Student: The target is the DUF3806 domain-containing protein from Prauserella shujinwangii.

Target sequence: MSAGDMASAMRDRAGSFVAAQAAAGRSFTWEPAEVSRLDGVIEAFVRAEPDSAAEHDMVMSMGSYLGELLVAQAGGRWSYDQESSAATVLLPNGLVAYPHNKVAKRLHHGGDHSLFSYFWYATTRQLLPGSASRDCA

Starting minibinder: MATKEEIVRFLATLSDEELERFLRLMLDAAEDVRSEAGETVEEIAREFRRELRELRAAVDRYRARRR

Computed backbone of the complex, before any changes:
Amino acid sequence: MSAGDMASAMRDRAGSFVAAQAAAGRSFTWEPAEVSRLDGVIEAFVRAEPDSAAEHDMVMSMGSYLGELLVAQAGGRWSYDQESSAATVLLPNGLVAYPHNKVAKRLHHGGDHSLFSYFWYATTRQLLPGSASRDCA
Amino acid sequence: MATKEEIVRFLATLSDEELERFLRLMLDAAEDVRSEAGETVEEIAREFRRELRELRAAVDRYRARRR
Repeated sequence: MSAGDMASAMRDRAGSFVAAQAAAGRSFTWEPAEVSRLDGVIEAFVRAEPDSAAEHDMVMSMGSYLGELLVAQAGGRWSYDQESSAATVLLPNGLVAYPHNKVAKRLHHGGDHSLFSYFWYATTRQLLPGSASRDCA
Repeated sequence: MATKEEIVRFLATLSDEELERFLRLMLDAAEDVRSEAGETVEEIAREFRRELRELRAAVDRYRARRR
């Protein structure tokens, strides 16, 4: 699958997240600031005791949405990691994010695996005092 | 995108407990990325721990100047 086909598929899956939230009465936009709402959405989802099919659908839709927000905020592009069998977001700072895997980890292991903190790290790492951007273009 | 000064000012508004939680969550985030240049997860985490210590020191200096 080409990079353009990957990006289109991920946008379509992220759209499924937005549509599902709208059906539940929650309006989501494509603004990066929406990332702050995701930990709460998944907390409510877990409390509703979803079956494994619902969990898979959430991982794929919210993970794609999180990845779209990474692209919107920081740039970069979707890619695929064959070793992990996972879609990735290649960020301009040289980091590779795994948004679907992170959503899955949050869903199964709880609040120490914050999606907001993941987004913050991925998009602001180069701005930390002392990092000096020595290893980043 | 926020500047380093803006980040330090924001973090300085947090309680000590909130700041420690933020730093712990950042370390968790670092474990779940890779480097396009081929750095291992352990290498990324080690460098990031150093960066977080420097960030914490910057916050502490900012707070001290406000006392």

Tutor: Every structure and binding outcome here is a computational prediction, not an assay result.

Student: The first mutant pairs A2->K with M26->Q. The binder's A2, in its opening loop, grazes target L127, and its M26, in helix 2, rests against target S117. Gain, loss or no change?

Tutor: A predicted gain, so both mutations carry forward. K2 still only grazes L127, while Q26 hydrogen-bonds to the target's S117 backbone and lies against its W120 and Y121. Glutamine's amide plausibly supplies a polar link that methionine lacks, though neither mutation is tested alone.

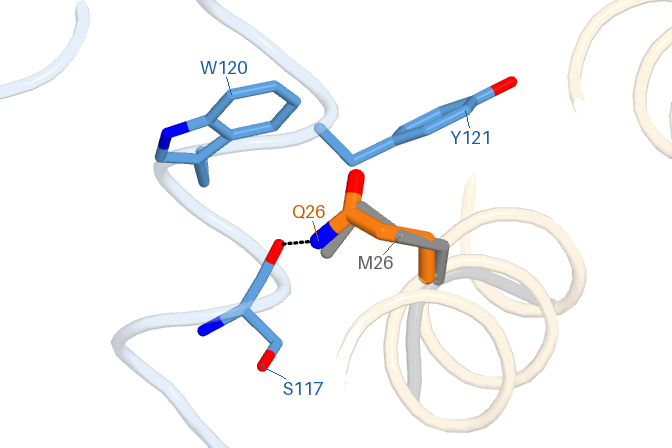
M26->Q, with the old side chain in gray, the new one in orange, and target S117, W120 and Y121 in blue. In every panel, a dashed line is a polar contact in that particular model; only those that persist from model to model count as bonds in the text.

Student: In helix 3, R50 has no lasting target contact, while E51 forms a salt bridge with target R125 and touches G130 and S131. In your view, is R50->P with E51->F a gain or a loss?

Tutor: Seemingly a loss in predicted binding, and neither stays. F51 meets target T124 and L128 but gives up the salt bridge. Elsewhere, binder F10 and F22 reach target F116, while binder D28 and L55 lose target H113 and L128, respectively. Proline may distort the helix and shift the fit.

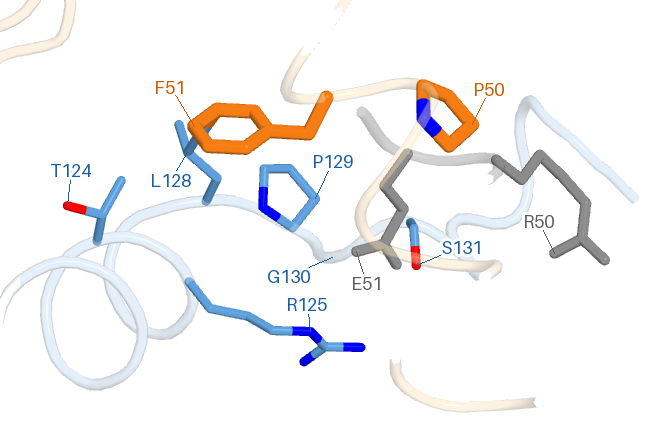
E51->F and R50->P, with target residues including T124, R125 and L128.

Student: The binder's M1 brushes target W120 and L127. If M1->I were built, would it beat the best design so far?

Tutor: Probably not; they are predicted to be about even, so M1 remains. Isoleucine brushes the same target residues plus Q73. Exchanging hydrophobic side chains at such a loose contact probably changes little.

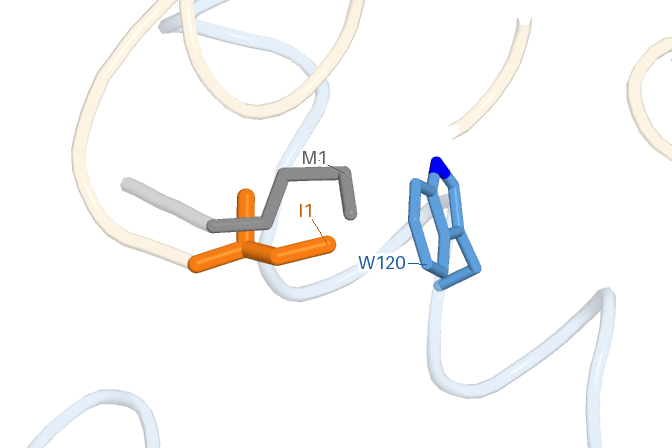
M1->I, with target W120.

Student: Take R50->P alone, at that helix 3 position without a lasting target contact. Gain, loss or no change?

Tutor: A computed loss, so R50 stays. P50 also makes no lasting contact, although binder R21 gains a hydrogen bond to the backbone of target G111. Proline lacks the backbone hydrogen that helical bonding needs, so the cost likely lies in the binder's fold.

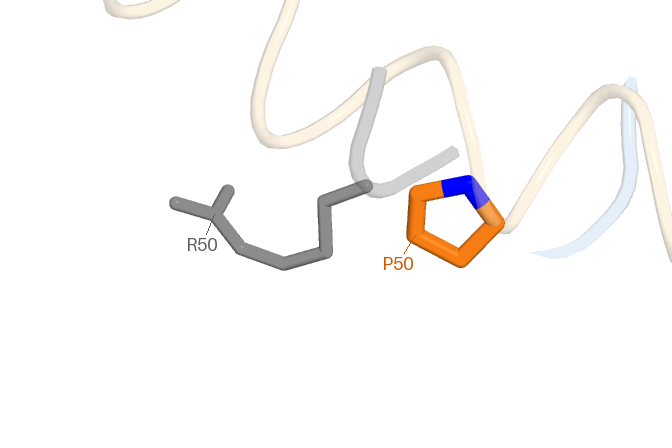
R50->P, with no target residue near enough to draw.

Student: Binder L23, in helix 2, has no regular target partner, and E51 still pairs with target R125 beside G130 and S131. Do you read L23->A with E51->I as a gain or a loss?

Tutor: A gain, according to the predictions, and both are kept. A23 remains out of contact, while I51 settles against target L128. A hydrophobic partner for that leucine may be worth more than the salt bridge, but L23->A could also contribute.

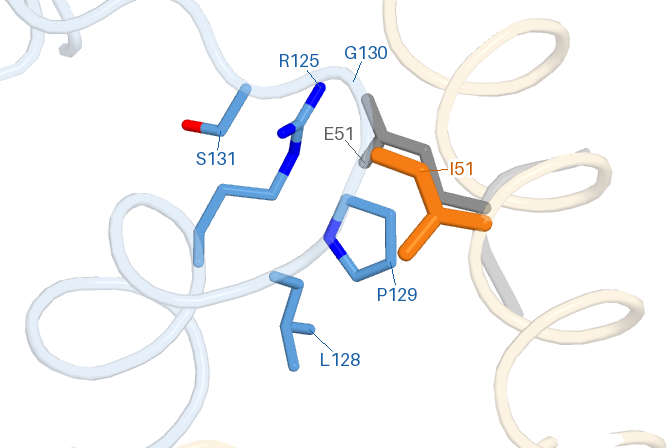
E51->I, with target R125, L128, P129, G130 and S131.

Student: L25, in helix 2, leans on target D112, and E54, in helix 3, skims target P129. Would a mutant with L25->A and E54->F beat the best design so far?

Tutor: Probably not; it is predicted to fall far short and is dropped. F54 sits against P129, and binder E39 gains a salt bridge with target R125, but A25 loses D112 and only skims target S117. Losing leucine's bulk may be the cost, though the two effects cannot be separated.

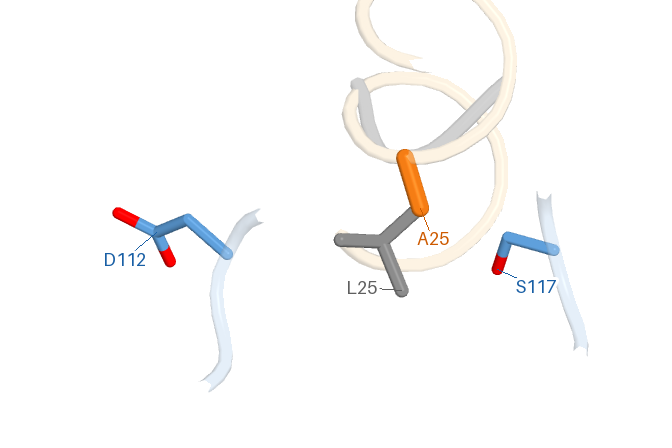
L25->A, with target D112 and S117.

Student: R50->P comes up again, now beside I51, with R50 still lacking a stable target contact. Gain, loss or no change?

Tutor: A predicted loss, and R50 stays. The proline again finds no target partner. Every mutant carrying it does worse, which fits a disturbance of helix 3.

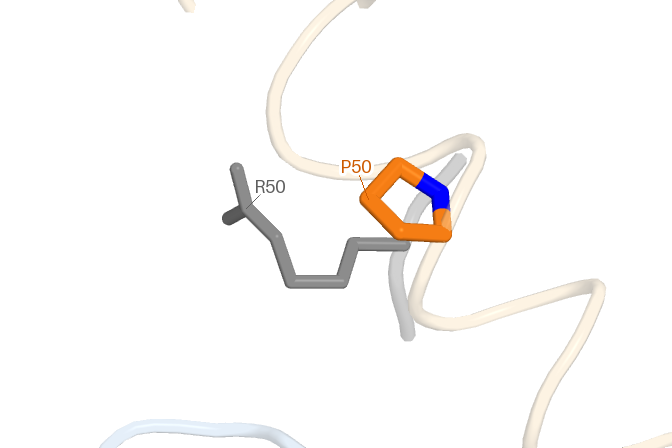
R50->P, with no target residue close enough to show.

Student: E36, in the loop after helix 2, lies against target G94, and their backbones share a hydrogen bond. Would you call E36->D a gain or a loss?

Tutor: Apparently a loss in modelled binding, so E36 is retained. The shorter aspartate keeps the charge and both interactions with G94, and binder R21 and E39 even gain polar contacts. The contacts do not explain this result.

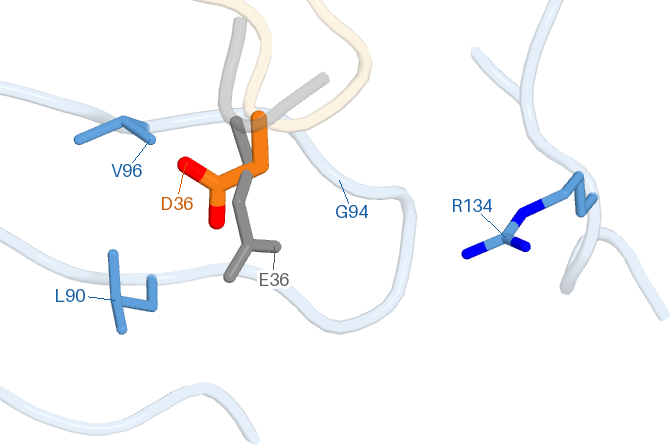
E36->D, with target L90, G94, V96 and R134.

Student: D28, in helix 2, forms a salt bridge with target K102 and touches H113 with a hydrogen bond. Binder V33, in the following loop, nestles against target Y118 and Y121. Would D28->R with V33->A outdo the best design so far?

Tutor: Probably not; predicted binding is far worse, and the pair is discarded. No reliable bound arrangement emerges, so the new contacts are unknown. The charge reversal, the smaller hydrophobic side chain or their combination could be responsible.

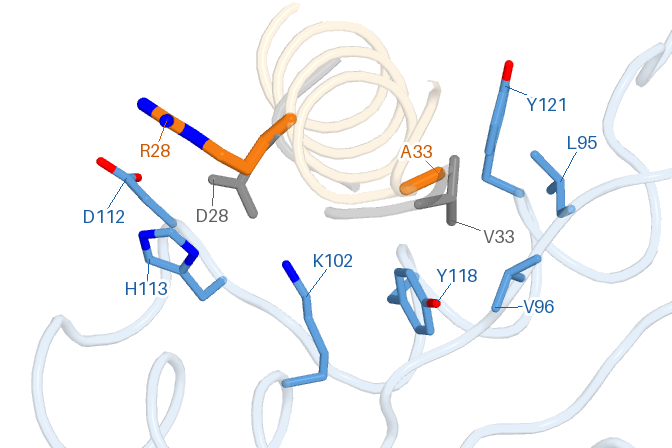
D28->R and V33->A, with target residues including K102, H113, Y118 and Y121.

Student: Binder K2 lightly touches target W120 and L127, while V59, in helix 3, has no consistent contact. Gain, loss or no change from K2->L with V59->I?

Tutor: A large predicted loss, so neither is kept. L2 now rests on target Q73 and hydrogen-bonds to it through the binder's backbone. The opening loop may be repositioned unfavorably, but the contacts do not account for so large a drop or show which mutation causes it.

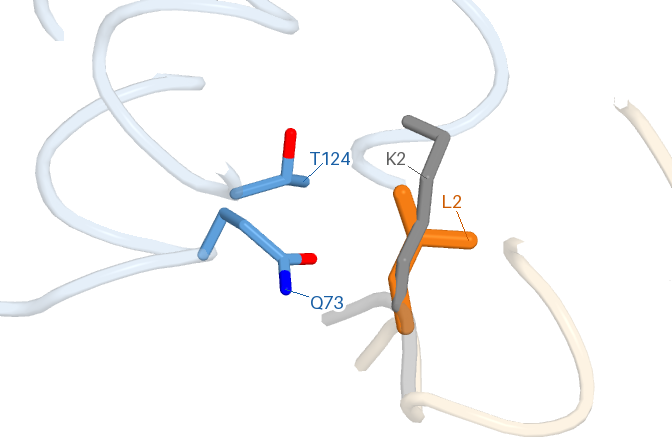
K2->L, with the old binder laid onto the new pose, beside target Q73 and T124.

Student: Binder loop residue S35 grazes target G94 and V96, and its neighbor E36 has that backbone bond to G94. Is S35->A with E36->I a gain or a loss, as you see it?

Tutor: Seemingly a large loss in computed binding, and both are dropped. A35 grazes only G94, while I36 keeps the backbone bond and touches G94 and V96. The contacts offer no clear cause. Since aspartate also falls short at 36, this loop may favor both glutamate's length and its polarity.

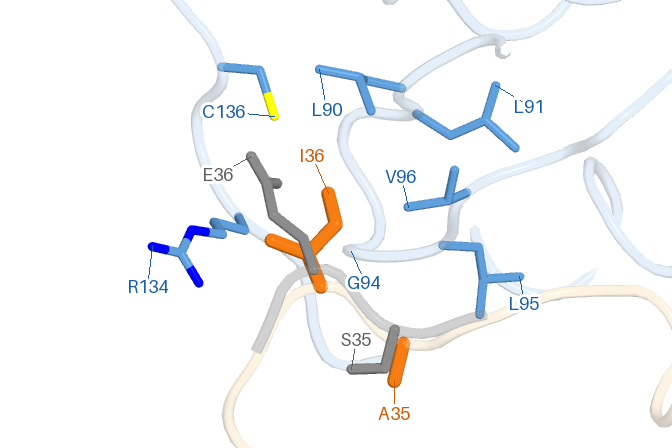
E36->I and S35->A, with target residues including L90, G94 and V96.

Student: A29, in helix 2, sits against target Y118 and Y121. Assuming A29->Y were built, would it beat the best design so far?

Tutor: Probably not; it is expected to bind far worse, so A29 stays. The mutant cannot be placed on the target with confidence. Alanine's methyl group likely lets the helix approach the two tyrosines closely, leaving no room for another ring.

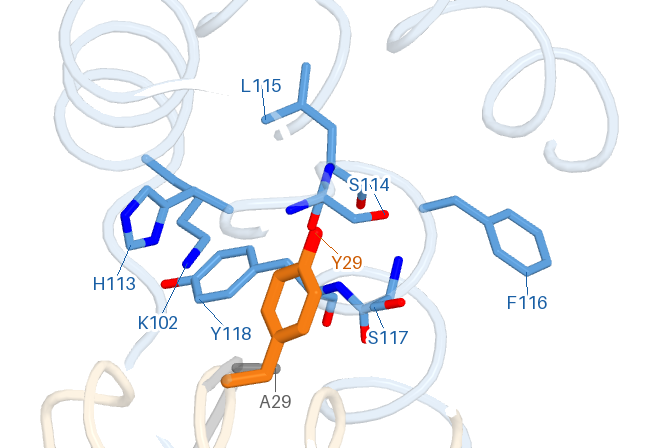
A29->Y laid onto the earlier design's pose, with target residues including K102, H113, S117 and Y118.

Student: I7, in helix 1, contacts target W120 and T124. Binder loop residue R34 lies along target Y98 and shares a backbone hydrogen bond with target V96. Gain, loss or no change from I7->Q with R34->L?

Tutor: A large computed loss, and neither carries forward. The complex is too uncertain to read contacts from. Glutamine may be too polar beside W120, or leucine may fit Y98's ring less well than arginine does.

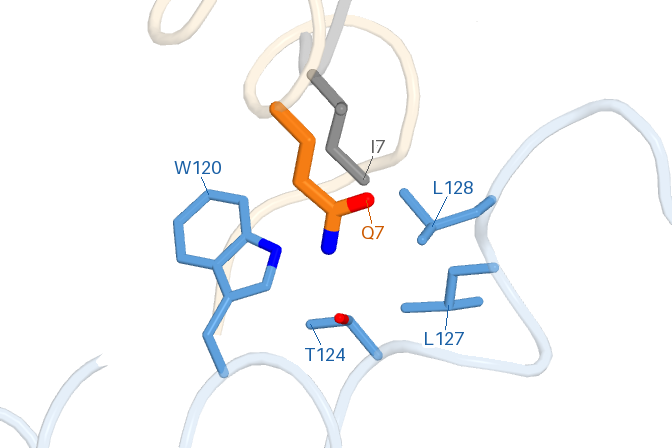
I7->Q, with target W120, T124, L127 and L128.

Student: At that same contact with target W120 and T124, do you judge I7->M a gain or a loss?

Tutor: A predicted loss, so I7 remains. M7 touches target W120, L127 and L128 but leaves T124, and binder L55 loses its own contact with L128. Being hydrophobic seems insufficient here; isoleucine's compact, branched shape may fit better.

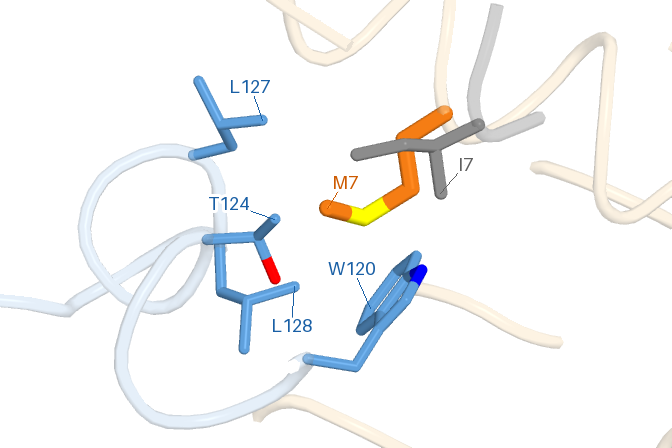
I7->M, with target W120, T124, L127 and L128.

Student: Binder V33 rests on target Y118 and Y121. Would a V33->L mutant surpass the best design so far?

Tutor: Probably not; its modelled binding falls short, and V33 stays. L33 keeps both tyrosines and also reaches target A97 and A122. More contact need not mean a better fit, and the larger side chain may crowd the site or strain the loop.

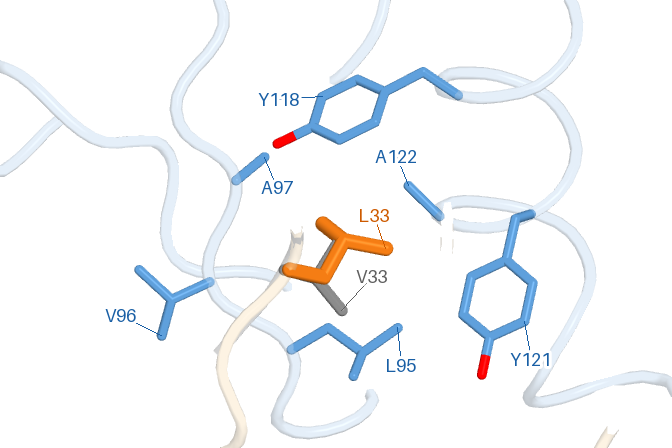
V33->L, with target residues including A97, Y118, Y121 and A122.

Student: Now D28->R comes alone, replacing the binder aspartate that bonds to target K102 and H113. Gain, loss or no change?

Tutor: A large predicted gain, and it is kept. R28 gives up those bonds and lies against target D112. A positive side chain may suit that acidic neighbor better, although no salt bridge appears between them. This also implicates V33->A in the earlier paired loss, since it is the only difference between the two mutants.

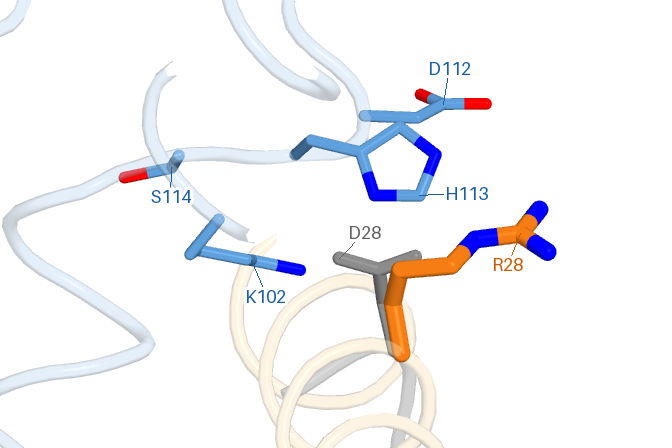
D28->R, with target K102, D112, H113 and S114.

Student: T3, in the binder's opening loop, has no persistent target contact. If T3->S were built, would it beat the best design so far?

Tutor: Most likely, yes; predicted binding improves, and S3 is kept. It just brushes target L127, while binder K4 moves from target P129 to L128. Removing a methyl group may let the start of helix 1 settle differently, though these small changes are thin evidence.

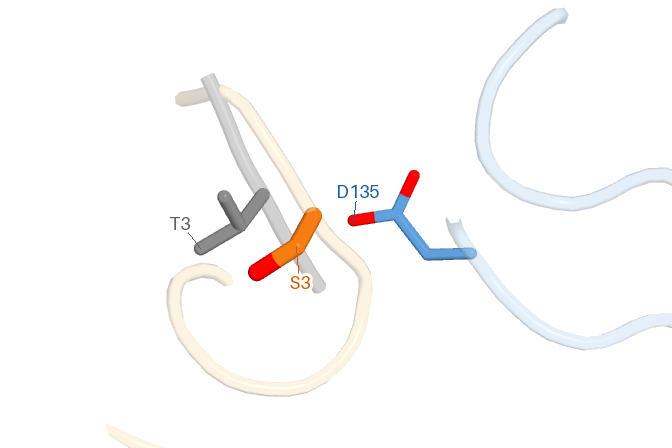
T3->S, with target D135.

Student: Which design is best overall?

Tutor: The one carrying A2->K, T3->S, L23->A, M26->Q, D28->R and E51->I. It is predicted to bind far better than the start, with a confidently modelled interface.

Final sequence: MKSKEEIVRFLATLSDEELERFARLQLRAAEDVRSEAGETVEEIAREFRRILRELRAAVDRYRARRR

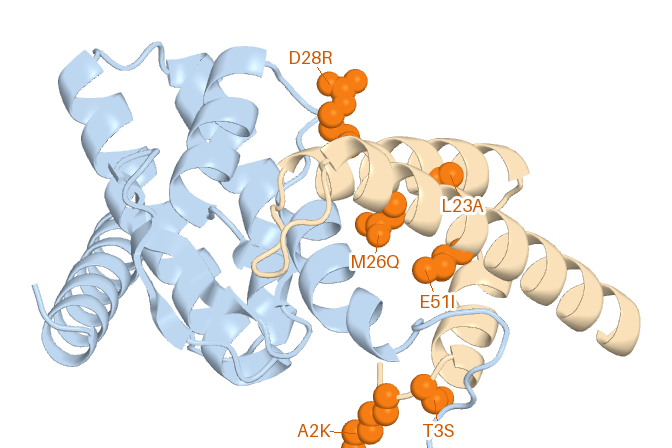
The whole final complex, with the target in pale blue, the binder in pale orange, and side chains that differ from the start as orange spheres.

Student: What does this target want from a binder?

Tutor: The predictions favor a close fit around target Y118, W120 and Y121. On the binder, that means small alanines at 29 and 30, valine at 33, and glutamine at 26 to reach the target's S117 backbone. Charged residues border this patch: binder D32 pairs with target K102 and K105, and binder R24 with target D112. Arginine is strongly preferred over aspartate at binder position 28, where it rests on target H113 in the final complex.

The binder's R34 and E36 make backbone hydrogen bonds to target V96 and G94, while its hydrophobic I7, I51 and L55 gather on target L128. The support varies: Q26 and I51 each arrive with another mutation, and R24, A30, D32 and L55 are never varied.

The predictions argue against proline within helix 3, a bulky ring at 29, alanine or leucine at 33, methionine at 7 and a shorter acid at 36. Paired mutations also suggest keeping L25 and R34. Overall, they favor side chains of fitting size and charge on intact helices over simply adding contacts.